The target is a methylated-DNA--protein-cysteine methyltransferase from Flavobacteriales, possibly a single domain of the full protein. Enzymes of this family repair DNA by moving an alkyl group from a damaged base onto one of their own cysteines.

Target sequence: MSTIYFETVETPIGSMHLAITSKGIAMFEYPIEERLQTHRKMLLDKHQETDICPEKEVEEVKKQVDNYFNGTRKHFDLPLDLYGTSFQCEVWRSLQKIPFGKTMSYLELATSMNQPKSVRAVAQANGQNHIAIIVPCHRIVGSSGKLTGYSGELWRKEKLLSLERGQEMLPF

The binder is a helical miniprotein of 73 residues. Its starting sequence: QRKYTVEEYREYQKEKLVEFLKEFRTDFGLYGYTEEEIRELIDNMSDDEFVDLLDIYGDEEVEELMDEYKENQ

Folding the sequences together gives this model.
């Protein structure tokens, strides 16, 4: 029986809910109850919850996330346990290719996947990302450059993008 | 050919977008929003924001209806 461990990780934009399996990070979600209930239920359908902390893995997540927010890390190197359809996982892997400080439109991402007619499906998959920040769904913006929505709410998307462009001057 | 204004597209697309945003409310971060608050959000979007939303979630059926309206002018 595969197991899953849950813990809260503090960040400047919220207490993130981490879930880890033997394959890697399965959840990194903002503290938004409605969304947490959905993703936690999905994971507990497939995993037995454990209170045995995988300390090395948890400490590495905390280290990399802290270094991202303090500006010393631009690229995550963490194993991920992606749960989704083949198309969803393709979108999420394509998101990981968008560099720190750069953005793409929904159309540009769909085009990069050779599926330019699938913009709506790409946008849906982007919003269904269960590993926030590390899988950088915040780096997708509207064709005008405007922020069209974000599952972590737009204020978090704005802070992440400002941080990545070196424009965030306000304390968290 | 008559150009569709953003307001004409907004009128035809509004109900479809309301239903889309209700379905994908959490993907857009609209936690706790009522249907009426979603309608207000759509009504108050800038033209750029609205066009970006149409590029993603626009309904081709509504676009065809706008084309027929244009032909009847």
């Amino acid at each position: 029986m595969s197991t899953i461990y849950f813990e809260t990780v503090e960040t400047p934009i919220g207490s993130m809910h981490l879930a880890i399996t033997s394959k890697g990070i399965a959840m990194f979600e903002y503290p938004i109850e409605e969304r947490l209930q959905t993703h936690r239920k999905m994971l507990l359908d497939k995993h037995q919850e454990t209170d045995i902390c995988p300390e090395k893995e948890v400490e590495e997540v905390k280290k990399q996330v802290d270094n991202y927010f303090n500006g010393t890390r631009k690229h995550f190197d963490l194993p991920l346990d992606l749960y989704g359809t083949s198309f969803q996982c393709e979108v999420w892997r394509s998101l990981q290719k968008i560099p720190f400080g750069k953005t793409m439109s929904y159309l540009e991402l769909a085009t990069s996947m050779n599926q330019p007619k699938s913009v709506r499906a790409v946008a849906q998959a982007n919003g269904q990302n269960h590993i926030a920040i590390i899988v950088p769904c915040h780096r997708i913006v509207g064709s005008s450059g405007k922020l069209t929505g974000y599952s972590g709410e737009l204020w978090r998307k704005e802070k992440l993008l400002s941080l990545e462009r070196g424009q965030e001057m306000l304390p968290f | 050919q008559r150009k569709y204004t953003v307001e004409e597209y907004r009128e035809y697309q509004k109900e479809k977008l309301v239903e889309f945003l209700k379905e994908f409310r959490t993907d857009f971060g609209l936690y706790g929003y009522t249907e009426e608050e979603i309608r207000e959000l759509i009504d108050n979007m800038s033209d750029d924001e609205f066009v970006d939303l149409l590029d993603i979630y626009g309904d081709e059926e509504v676009e065809e209806l706008m084309d027929e309206y244009k032909e009847n002018q």

The site on the target combines helices and loops. The helices supply Glu34 and Arg35, Tyr106 and Leu107, and several residues from Val119 to Gln128, while the loops supply Ile32, Lys117, Ser118 and much of the stretch from Gly142 to Glu153. The binder faces this surface with helix 1, the loop after it, and helix 3.

All structures and binding outcomes described here come from computation, and none has been measured. Each design is compared with the baseline, the best design up to that point, which at first is the starting sequence.

Q: What happens when the binder's Asp67, in helix 4, changes to Leu?

A: Affinity is expected to stay about the same. Neither the charged aspartate nor the hydrophobic leucine keeps up any contact with the target, so the interface has little to gain or lose. The baseline stands.

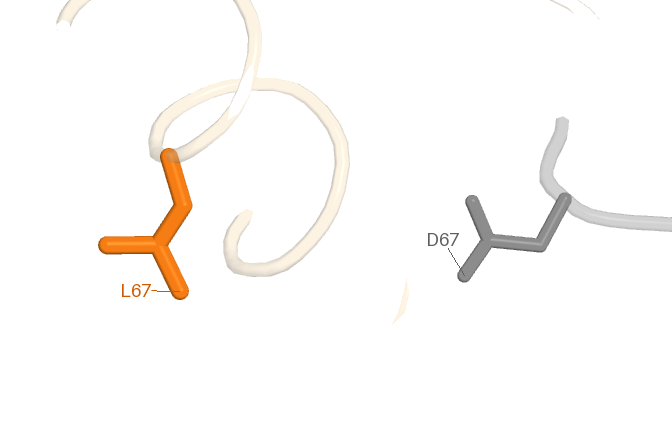
Asp67 to Leu, with the old binder laid onto the new pose and no target residue near enough to draw; in the close-ups, the old side chain is gray, the new one orange and the target's residues blue. The close-ups each come from a single predicted structure, whose polar contacts are dashed; the discussion ignores those that don't recur across predictions.

Q: What follows from changing Asp55 to Asn and Ile56 to Phe, both in the binder's helix 3?

A: The pair is expected to reduce affinity greatly, and the baseline is kept. Asp55 only grazes the target's Val119 and Ser143, while Ile56 rests against its Tyr106. The variant cannot be placed reliably, so its contacts are unknown. A phenyl ring may be too bulky for the space isoleucine fills, but the lost charge at position 55 could also matter.

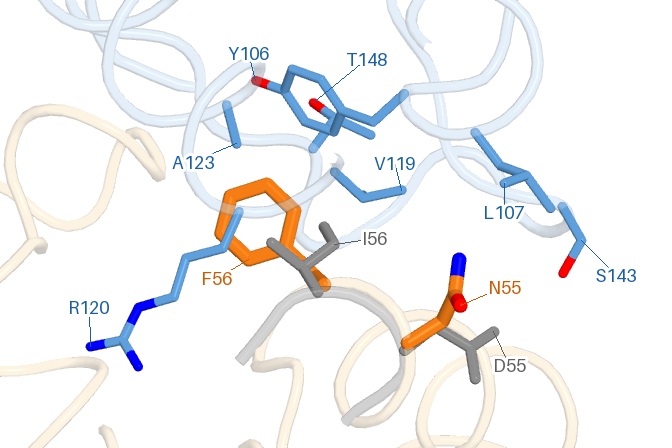
Ile56 to Phe and Asp55 to Asn, with the target's Tyr106, Leu107, Val119, Arg120 and Ser143.

Q: How does the binder fare with Asp27 to Gln in helix 1 and Glu35 to Lys in helix 2?

A: These changes are expected to hurt, and neither is kept. Asp27 forms a salt bridge with the target's Arg35, lies against its Gly127, and shares a backbone hydrogen bond with its Ser151. The binder's Glu35 is away from the interface. The variant's position is uncertain, but the longer glutamine is the likelier cause, since a side chain lying over a glycine is already close to the target's main chain.

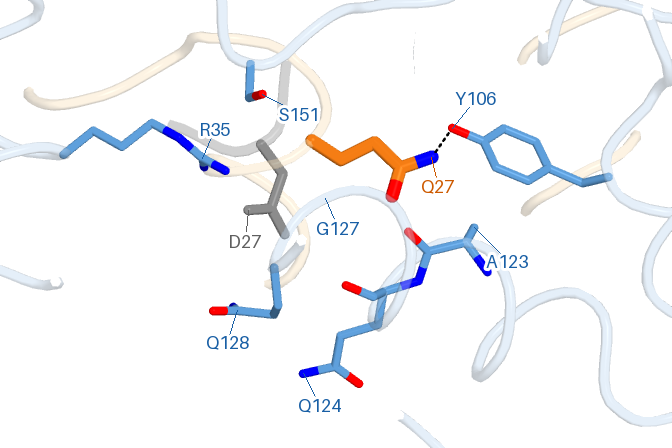
Asp27 to Gln, with the target's Arg35, Gln124, Gly127, Gln128 and Ser151.

Q: And if Asp27 changes to Thr, along with Tyr31 to Phe in the following loop?

A: Little change in affinity is expected, so the baseline stays. Thr27 gives up the aspartate's contacts and instead touches the target's Ala123, hydrogen bonding to its backbone. Phe31 still meets the target's Ile32 and Glu34 and adds Arg35, but loses Glu153 and, lacking a hydroxyl, the hydrogen bond to Ser151.

Elsewhere, the binder's Phe24 replaces Tyr57 against the target's Arg120, and Thr26 shifts from the target's Glu34 to Gly127. Gains and losses seem to balance, which suggests that a short neutral side chain can serve at position 27.

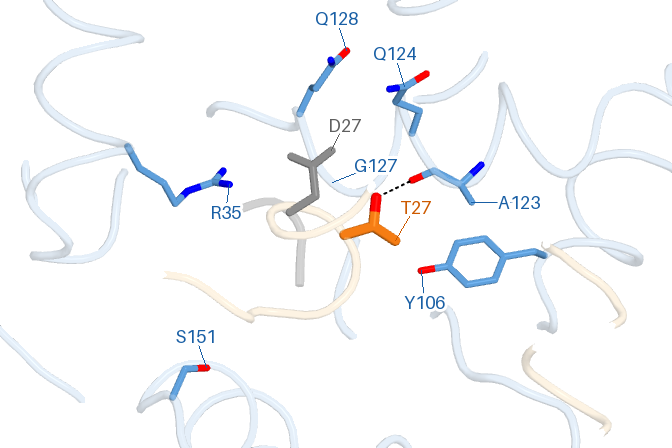
Asp27 to Thr, with the target's Arg35, Ala123, Gly127 and Ser151.

Q: What is the effect of Asp55 to Glu in helix 3, with Glu60 to Trp in the loop beyond it?

A: This design is expected to enhance affinity and becomes the baseline. Where Asp55 hardly reaches the target, Glu55 lies against the target's Leu107 and hydrogen bonds to its Ser143. The extra methylene plausibly provides the reach while keeping the charge. The binder's Phe28 also gains a backbone hydrogen bond with the target's Tyr150. Position 60 has no lasting contact before or after, though a contribution from tryptophan cannot be excluded.

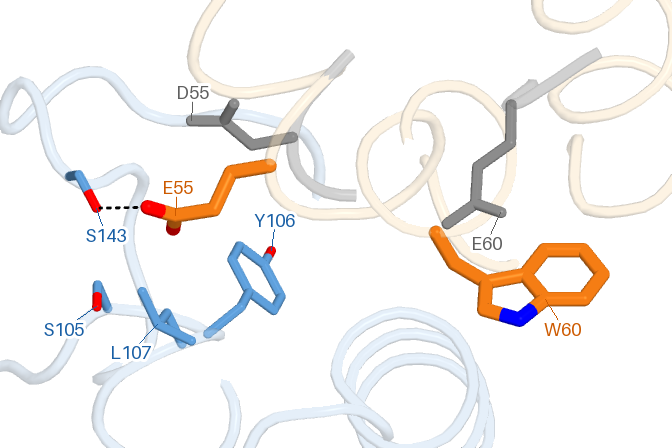
Asp55 to Glu and Glu60 to Trp, with the target's Ser105, Tyr106, Leu107 and Ser143.

Q: What comes of changing both Phe20 and Thr26, in helix 1, to Ser?

A: The two serines are expected to reduce affinity and are dropped. Phe20 lies against the target's Arg120, a contact that Ser20 does not maintain. Thr26 rests on the target's Glu34, whereas Ser26 merely brushes Glu34, Arg35 and Ser151.

The binder also loses the salt bridge from Arg25 to the target's Glu34 and the backbone bond from Phe28 to Tyr150, and its Lys16 comes close to the like-charged Arg120. Smaller side chains probably leave helix 1 less well seated, though the two changes cannot be separated.

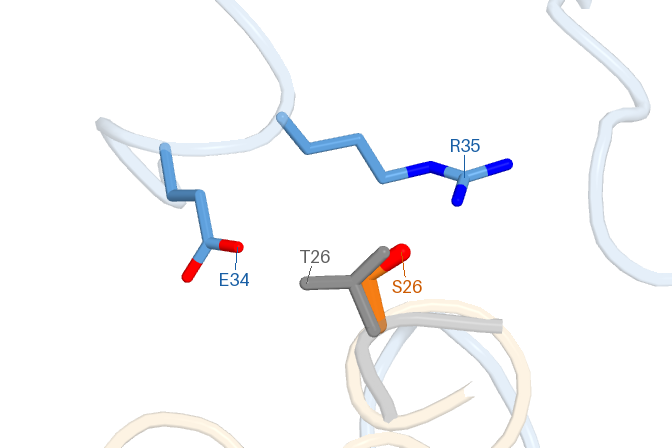
Thr26 to Ser, with the target's Glu34 and Arg35.

Q: How about Phe20 to Met in helix 1, with Asp48 to Glu in helix 3?

A: A large drop in affinity is expected, leaving the baseline in place. Before the changes, Phe20 contacts the target's Arg120, and Asp48 its Ser144 and Lys146. Afterward, no dependable arrangement emerges. Methionine lacks the flat aromatic face that suits arginine, so, as with serine, losing the ring may be costly. The longer glutamate could also fit poorly against the target's loop.

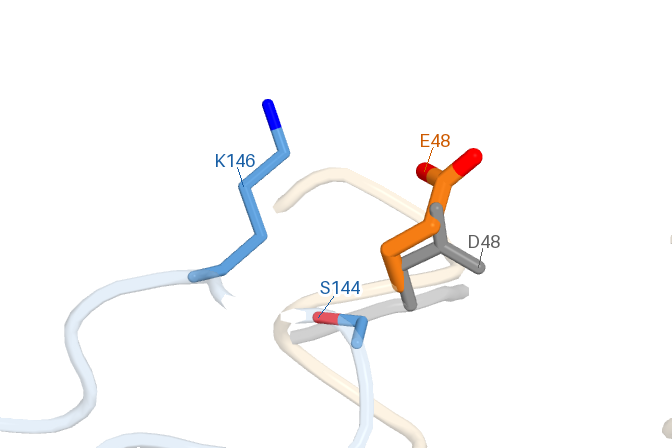
Asp48 to Glu, with the target's Ser144 and Lys146.

Q: What do Arg25 to Lys in helix 1 and Tyr57 to Phe in helix 3 do together?

A: They are expected neither to help nor to hurt, and are not carried forward. Lys25 loses the salt bridge that Arg25 makes with the target's Glu34. Phe57 stays against the target's Arg120 and adds a hydrogen bond to it through its own backbone, while the binder's Tyr31 picks up the target's Arg35. Either the salt bridge and the tyrosine hydroxyl matter little, or the new contacts compensate.

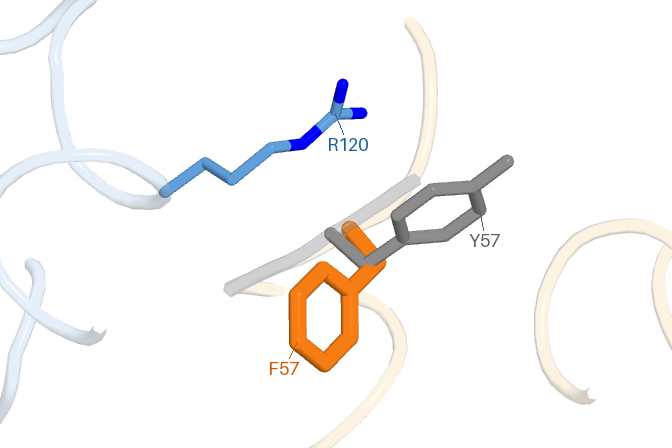
Tyr57 to Phe, with the target's Arg120.

Q: What if Glu49 changes to Gln and Ile56 to Phe, both in helix 3?

A: This combination is expected to hurt badly and is set aside. In the baseline, Glu49 touches the target's Lys146 and Ile56 its Tyr106, but the variant's placement is too uncertain to show what replaces them. Removing a negative charge beside a lysine may cost something. Still, Phe56 has now fared poorly with different partners, which points toward the ring.

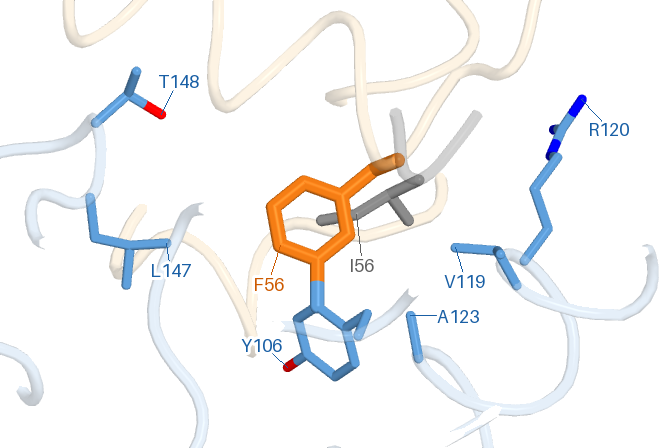
Ile56 to Phe, with the target's Tyr106, Val119, Arg120, Ala123, Leu147 and Thr148.

Q: What does Glu61 to Arg, at the start of helix 4, do alone?

A: It is expected to help, and Arg61 joins the baseline. Neither side chain has a persistent contact with the target, so the contacts do not explain the gain. One possibility is that a positive charge eases repulsion within this very acidic stretch of the binder.

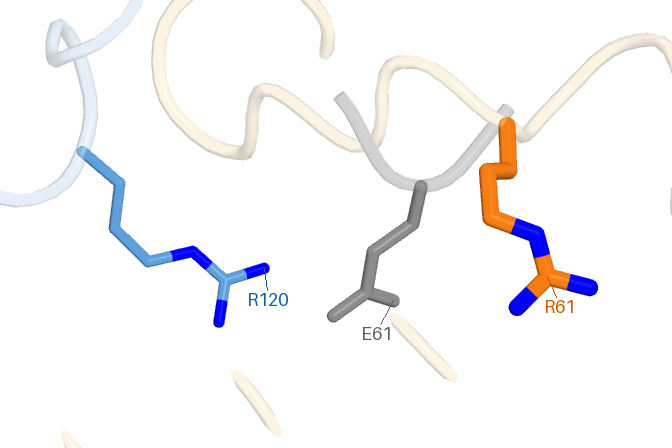
Glu61 to Arg, with the target's Arg120.

Q: How does the design respond to Asp27 to Glu in helix 1 and Ile56 to Tyr in helix 3?

A: Affinity is expected to fall sharply, so the baseline holds. Asp27 by now shows no salt bridge, but keeps its contact with the target's Gly127 and its backbone bond with Ser151, while Ile56 still meets the target's Tyr106. The variant yields no trustworthy complex. Both changes echo earlier losses, with a longer side chain at 27 and an aromatic ring at 56, and either could be responsible.

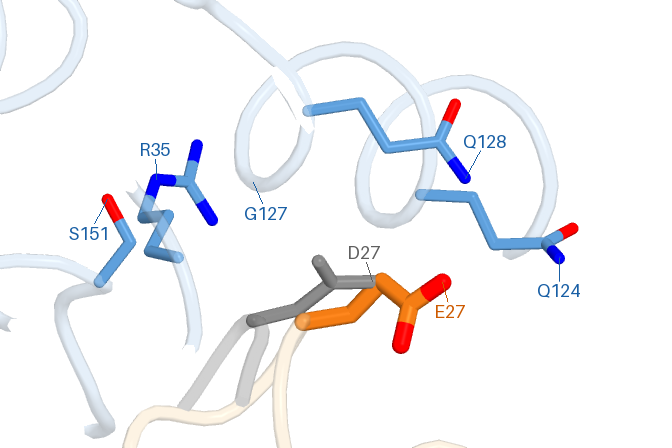
Asp27 to Glu, with the variant laid onto the earlier design's pose, near the target's Arg35, Gly127 and Ser151.

Q: What results from Arg25 to Gln and Asp27 to His, both in helix 1?

A: They are expected to reduce affinity substantially, and both are discarded. Arg25 pairs with the target's Glu34, and Asp27 sits by its Gly127 and Ser151. Where the variant would sit is unclear. Because the design with Lys25 lost the same salt bridge without a net penalty, suspicion falls more on histidine, whose ring may crowd position 27.

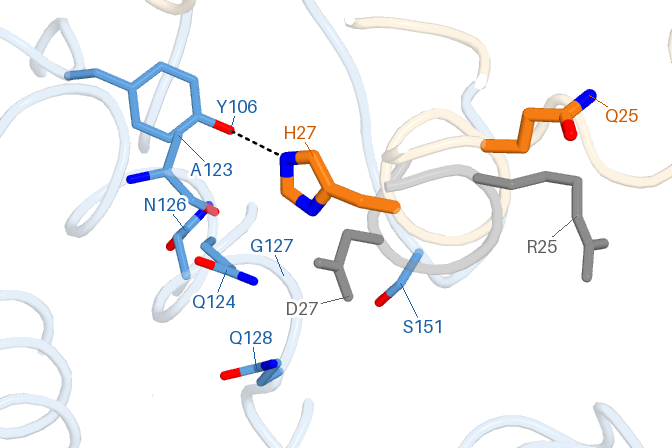
Asp27 to His and Arg25 to Gln, with the target's Ala123, Gln124, Gly127, Gln128 and Ser151.

Q: What about Gln13 to Phe and Thr26 to Leu, also in helix 1?

A: Enhanced affinity is expected, and this design becomes the baseline. Thr26 at this stage only skims the target's Glu34, Arg35 and Ser151, whereas Leu26 settles against Glu34. Leucine may cover the nonpolar part of that side chain, and it generally favors a helix more than threonine does. The binder's Trp60 also comes to rest against the target's Lys117. Position 13 stays clear of the target, so any share it has in the gain is unexplained.

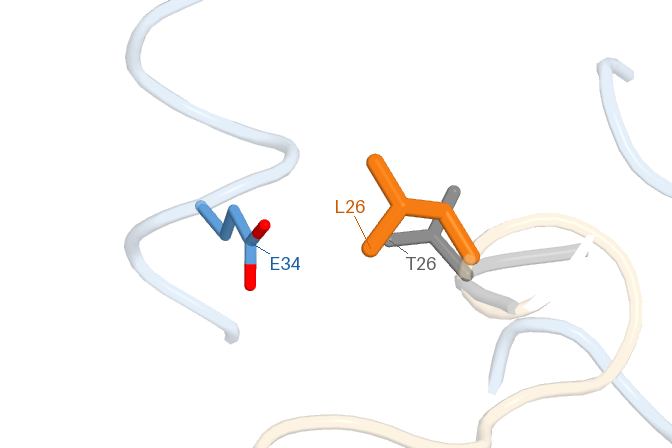
Thr26 to Leu, with the target's Glu34.

Q: What happens when Gly29 and Asp59, in separate loops, both change to Arg?

A: The changes are expected to hurt severely, and the baseline remains. Gly29 shares a backbone hydrogen bond with the target's Tyr150, while Asp59 just brushes its Leu107. The variant cannot be positioned with confidence. Glycine may allow a close approach that arginine blocks, and added positive charge may be unwelcome at a site that already holds arginines and lysines.

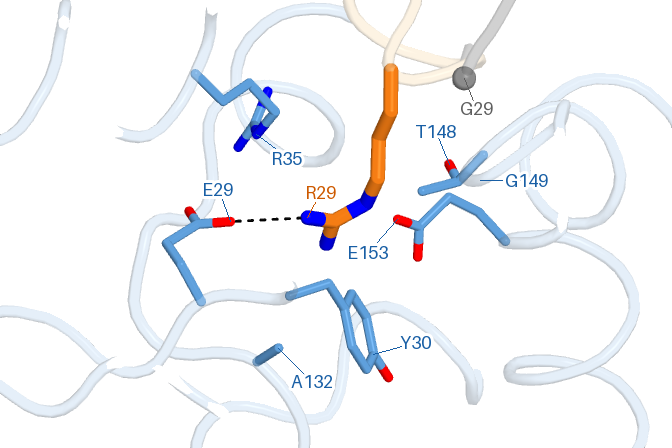
Gly29 to Arg, with the target's Tyr30, Arg35, Thr148, Gly149 and Glu153.

Q: What is the outcome of Phe24 to Glu and Asp27 to Asn in helix 1?

A: The pair is expected to enhance affinity, and both changes enter the baseline. Phe24 simply lies against the target's Gln124. Glu24 keeps that contact and adds a hydrogen bond, as suits a carboxylate beside an amide. Asn27, nearly the same size as aspartate, preserves the contact with the target's Gly127 and the backbone bond with Ser151.

Farther away, the binder's Asp48 gains contact with the target's Lys146, and Asp59 meets the target's Val119 and hydrogen bonds to its backbone. The credit cannot be assigned to either change alone.

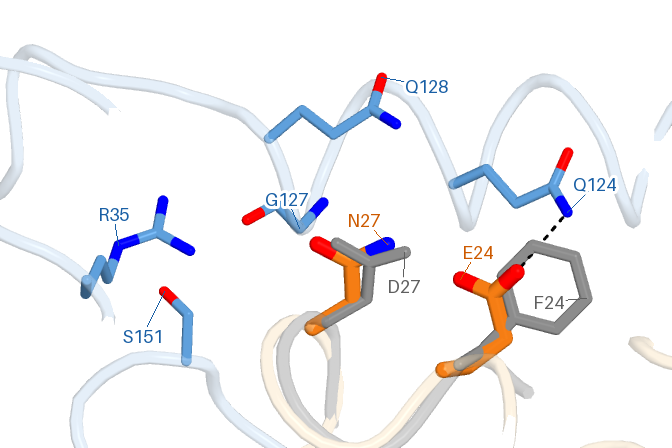
Asp27 to Asn and Phe24 to Glu, with the target's Arg35, Gln124, Gly127, Gln128 and Ser151.

Q: How do the loop changes Gly29 to Arg and Trp60 to Gln play out?

A: They are expected to reduce affinity by a wide margin and are not kept. Arg29 trades the backbone bond with the target's Tyr150 for one with Gly152, touches the target's Tyr30 and Glu153, and sits near its like-charged Arg35. Gln60 contacts the target's Leu107 instead of Lys117.

The binder's Asn27 and Phe28 lose their backbone bonds to the target's Ser151 and Tyr150, and Phe28 leaves Thr148. New contacts from the binder's Phe28, Leu41 and Met45 to Tyr150 apparently do not compensate. Arginine at 29 probably disrupts the backbone pairing, though losing tryptophan may contribute.

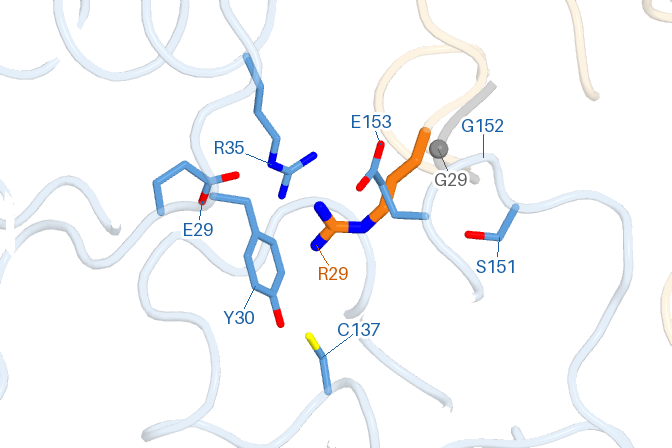
Gly29 to Arg, with the target's Tyr30, Arg35, Ser151, Gly152 and Glu153.

Q: What if Glu63 changes to Ile and Asp67 to Leu, both in helix 4?

A: This is expected to hurt a great deal, so the baseline is unchanged. Neither original residue engages the target. Ile63 does not either, and Leu67 only grazes the target's Leu107. The binder's Glu55 gains a hydrogen bond to the Leu107 backbone and its Lys70 reaches the target's Ser143, but Asp59 loses its hold on the target's Val119 and Arg120.

Helix 4 may shift and pull the preceding loop away. Leu67 alone makes little difference in the starting design, so Ile63 or the combination is the likelier cause.

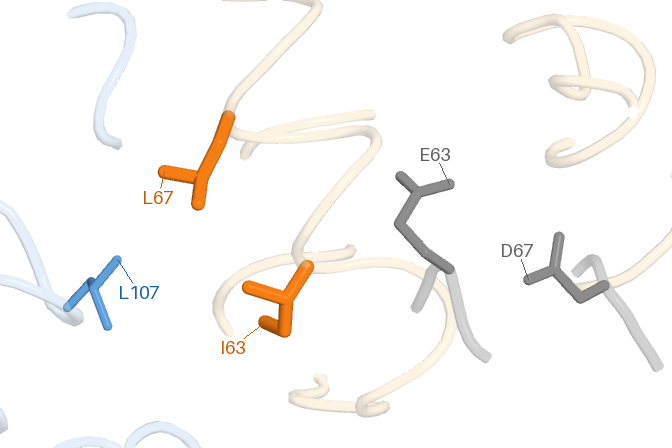
Glu63 to Ile and Asp67 to Leu, with the old binder laid onto the new pose, near the target's Leu107.

Q: What does Glu37 to Ser in helix 2 do?

A: Affinity is expected to be essentially unchanged, and the baseline stays. Neither residue makes lasting contact with the target, which fits a position whose size and charge matter little to the interface.

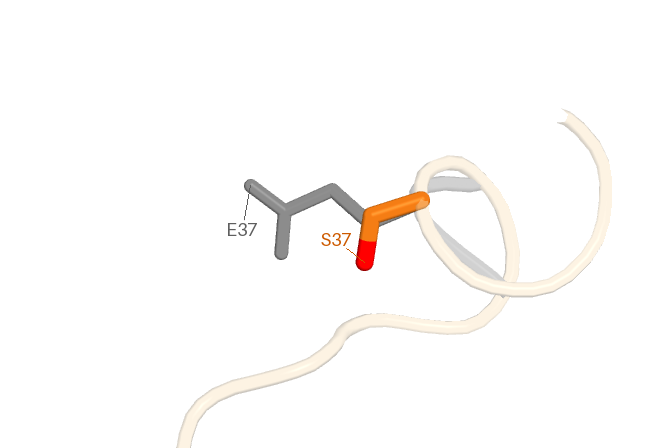
Glu37 to Ser, with no target residue near enough to draw.

The best design overall carries Gln13 to Phe, Phe24 to Glu, Thr26 to Leu, Asp27 to Asn, Asp55 to Glu, Glu60 to Trp and Glu61 to Arg. It is expected to bind far better than the starting design, and its interface is predicted with confidence.

Final sequence: QRKYTVEEYREYFKEKLVEFLKEERLNFGLYGYTEEEIRELIDNMSDDEFVDLLEIYGDWRVEELMDEYKENQ

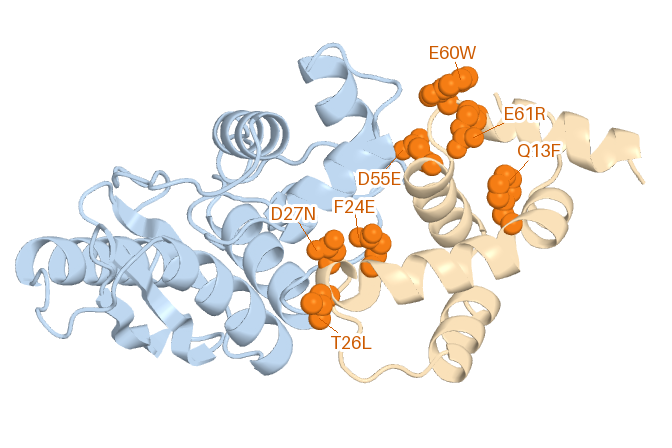
The final complex, with the target in pale blue, the binder in pale orange and the side chains that differ from the start as orange spheres.

Along helix 1 and its loop, the predictions favor backbone pairing between binder residues 27 to 29 and the target's Tyr150 and Ser151, with a short polar side chain such as Asn at 27 and glycine at 29. Around that pairing, they favor aromatic Phe20 against the target's Arg120, hydrogen-bonding Glu24 at its Gln124, and hydrophobic Leu26 against its Glu34. The binder's Phe28 and Tyr31 complete this region, against the target's Thr148 and Ile32 respectively.

In helix 3, the favored design presents acidic Asp48, Glu49 and Asp52 to the target's loop from Gly142 to Lys146, with Glu55 long enough to reach Ser143 and Leu107. It keeps aliphatic Ile56 against the target's Tyr106 and a ring at 57 against its Arg120. Beyond that helix, Asp59 bonds to the target's backbone at Val119 and Arg120, Trp60 meets its Lys117, and Arg61 is favored for reasons the contacts leave open.

The predictions disfavor longer or bulkier side chains at 27, arginine at 29, aromatic rings at 56, loss of the ring at 20, and hydrophobic residues at 63 and 67 together. These warnings all come from paired changes, and they are firmest at 27, 29 and 56, where similar changes fare poorly with different partners.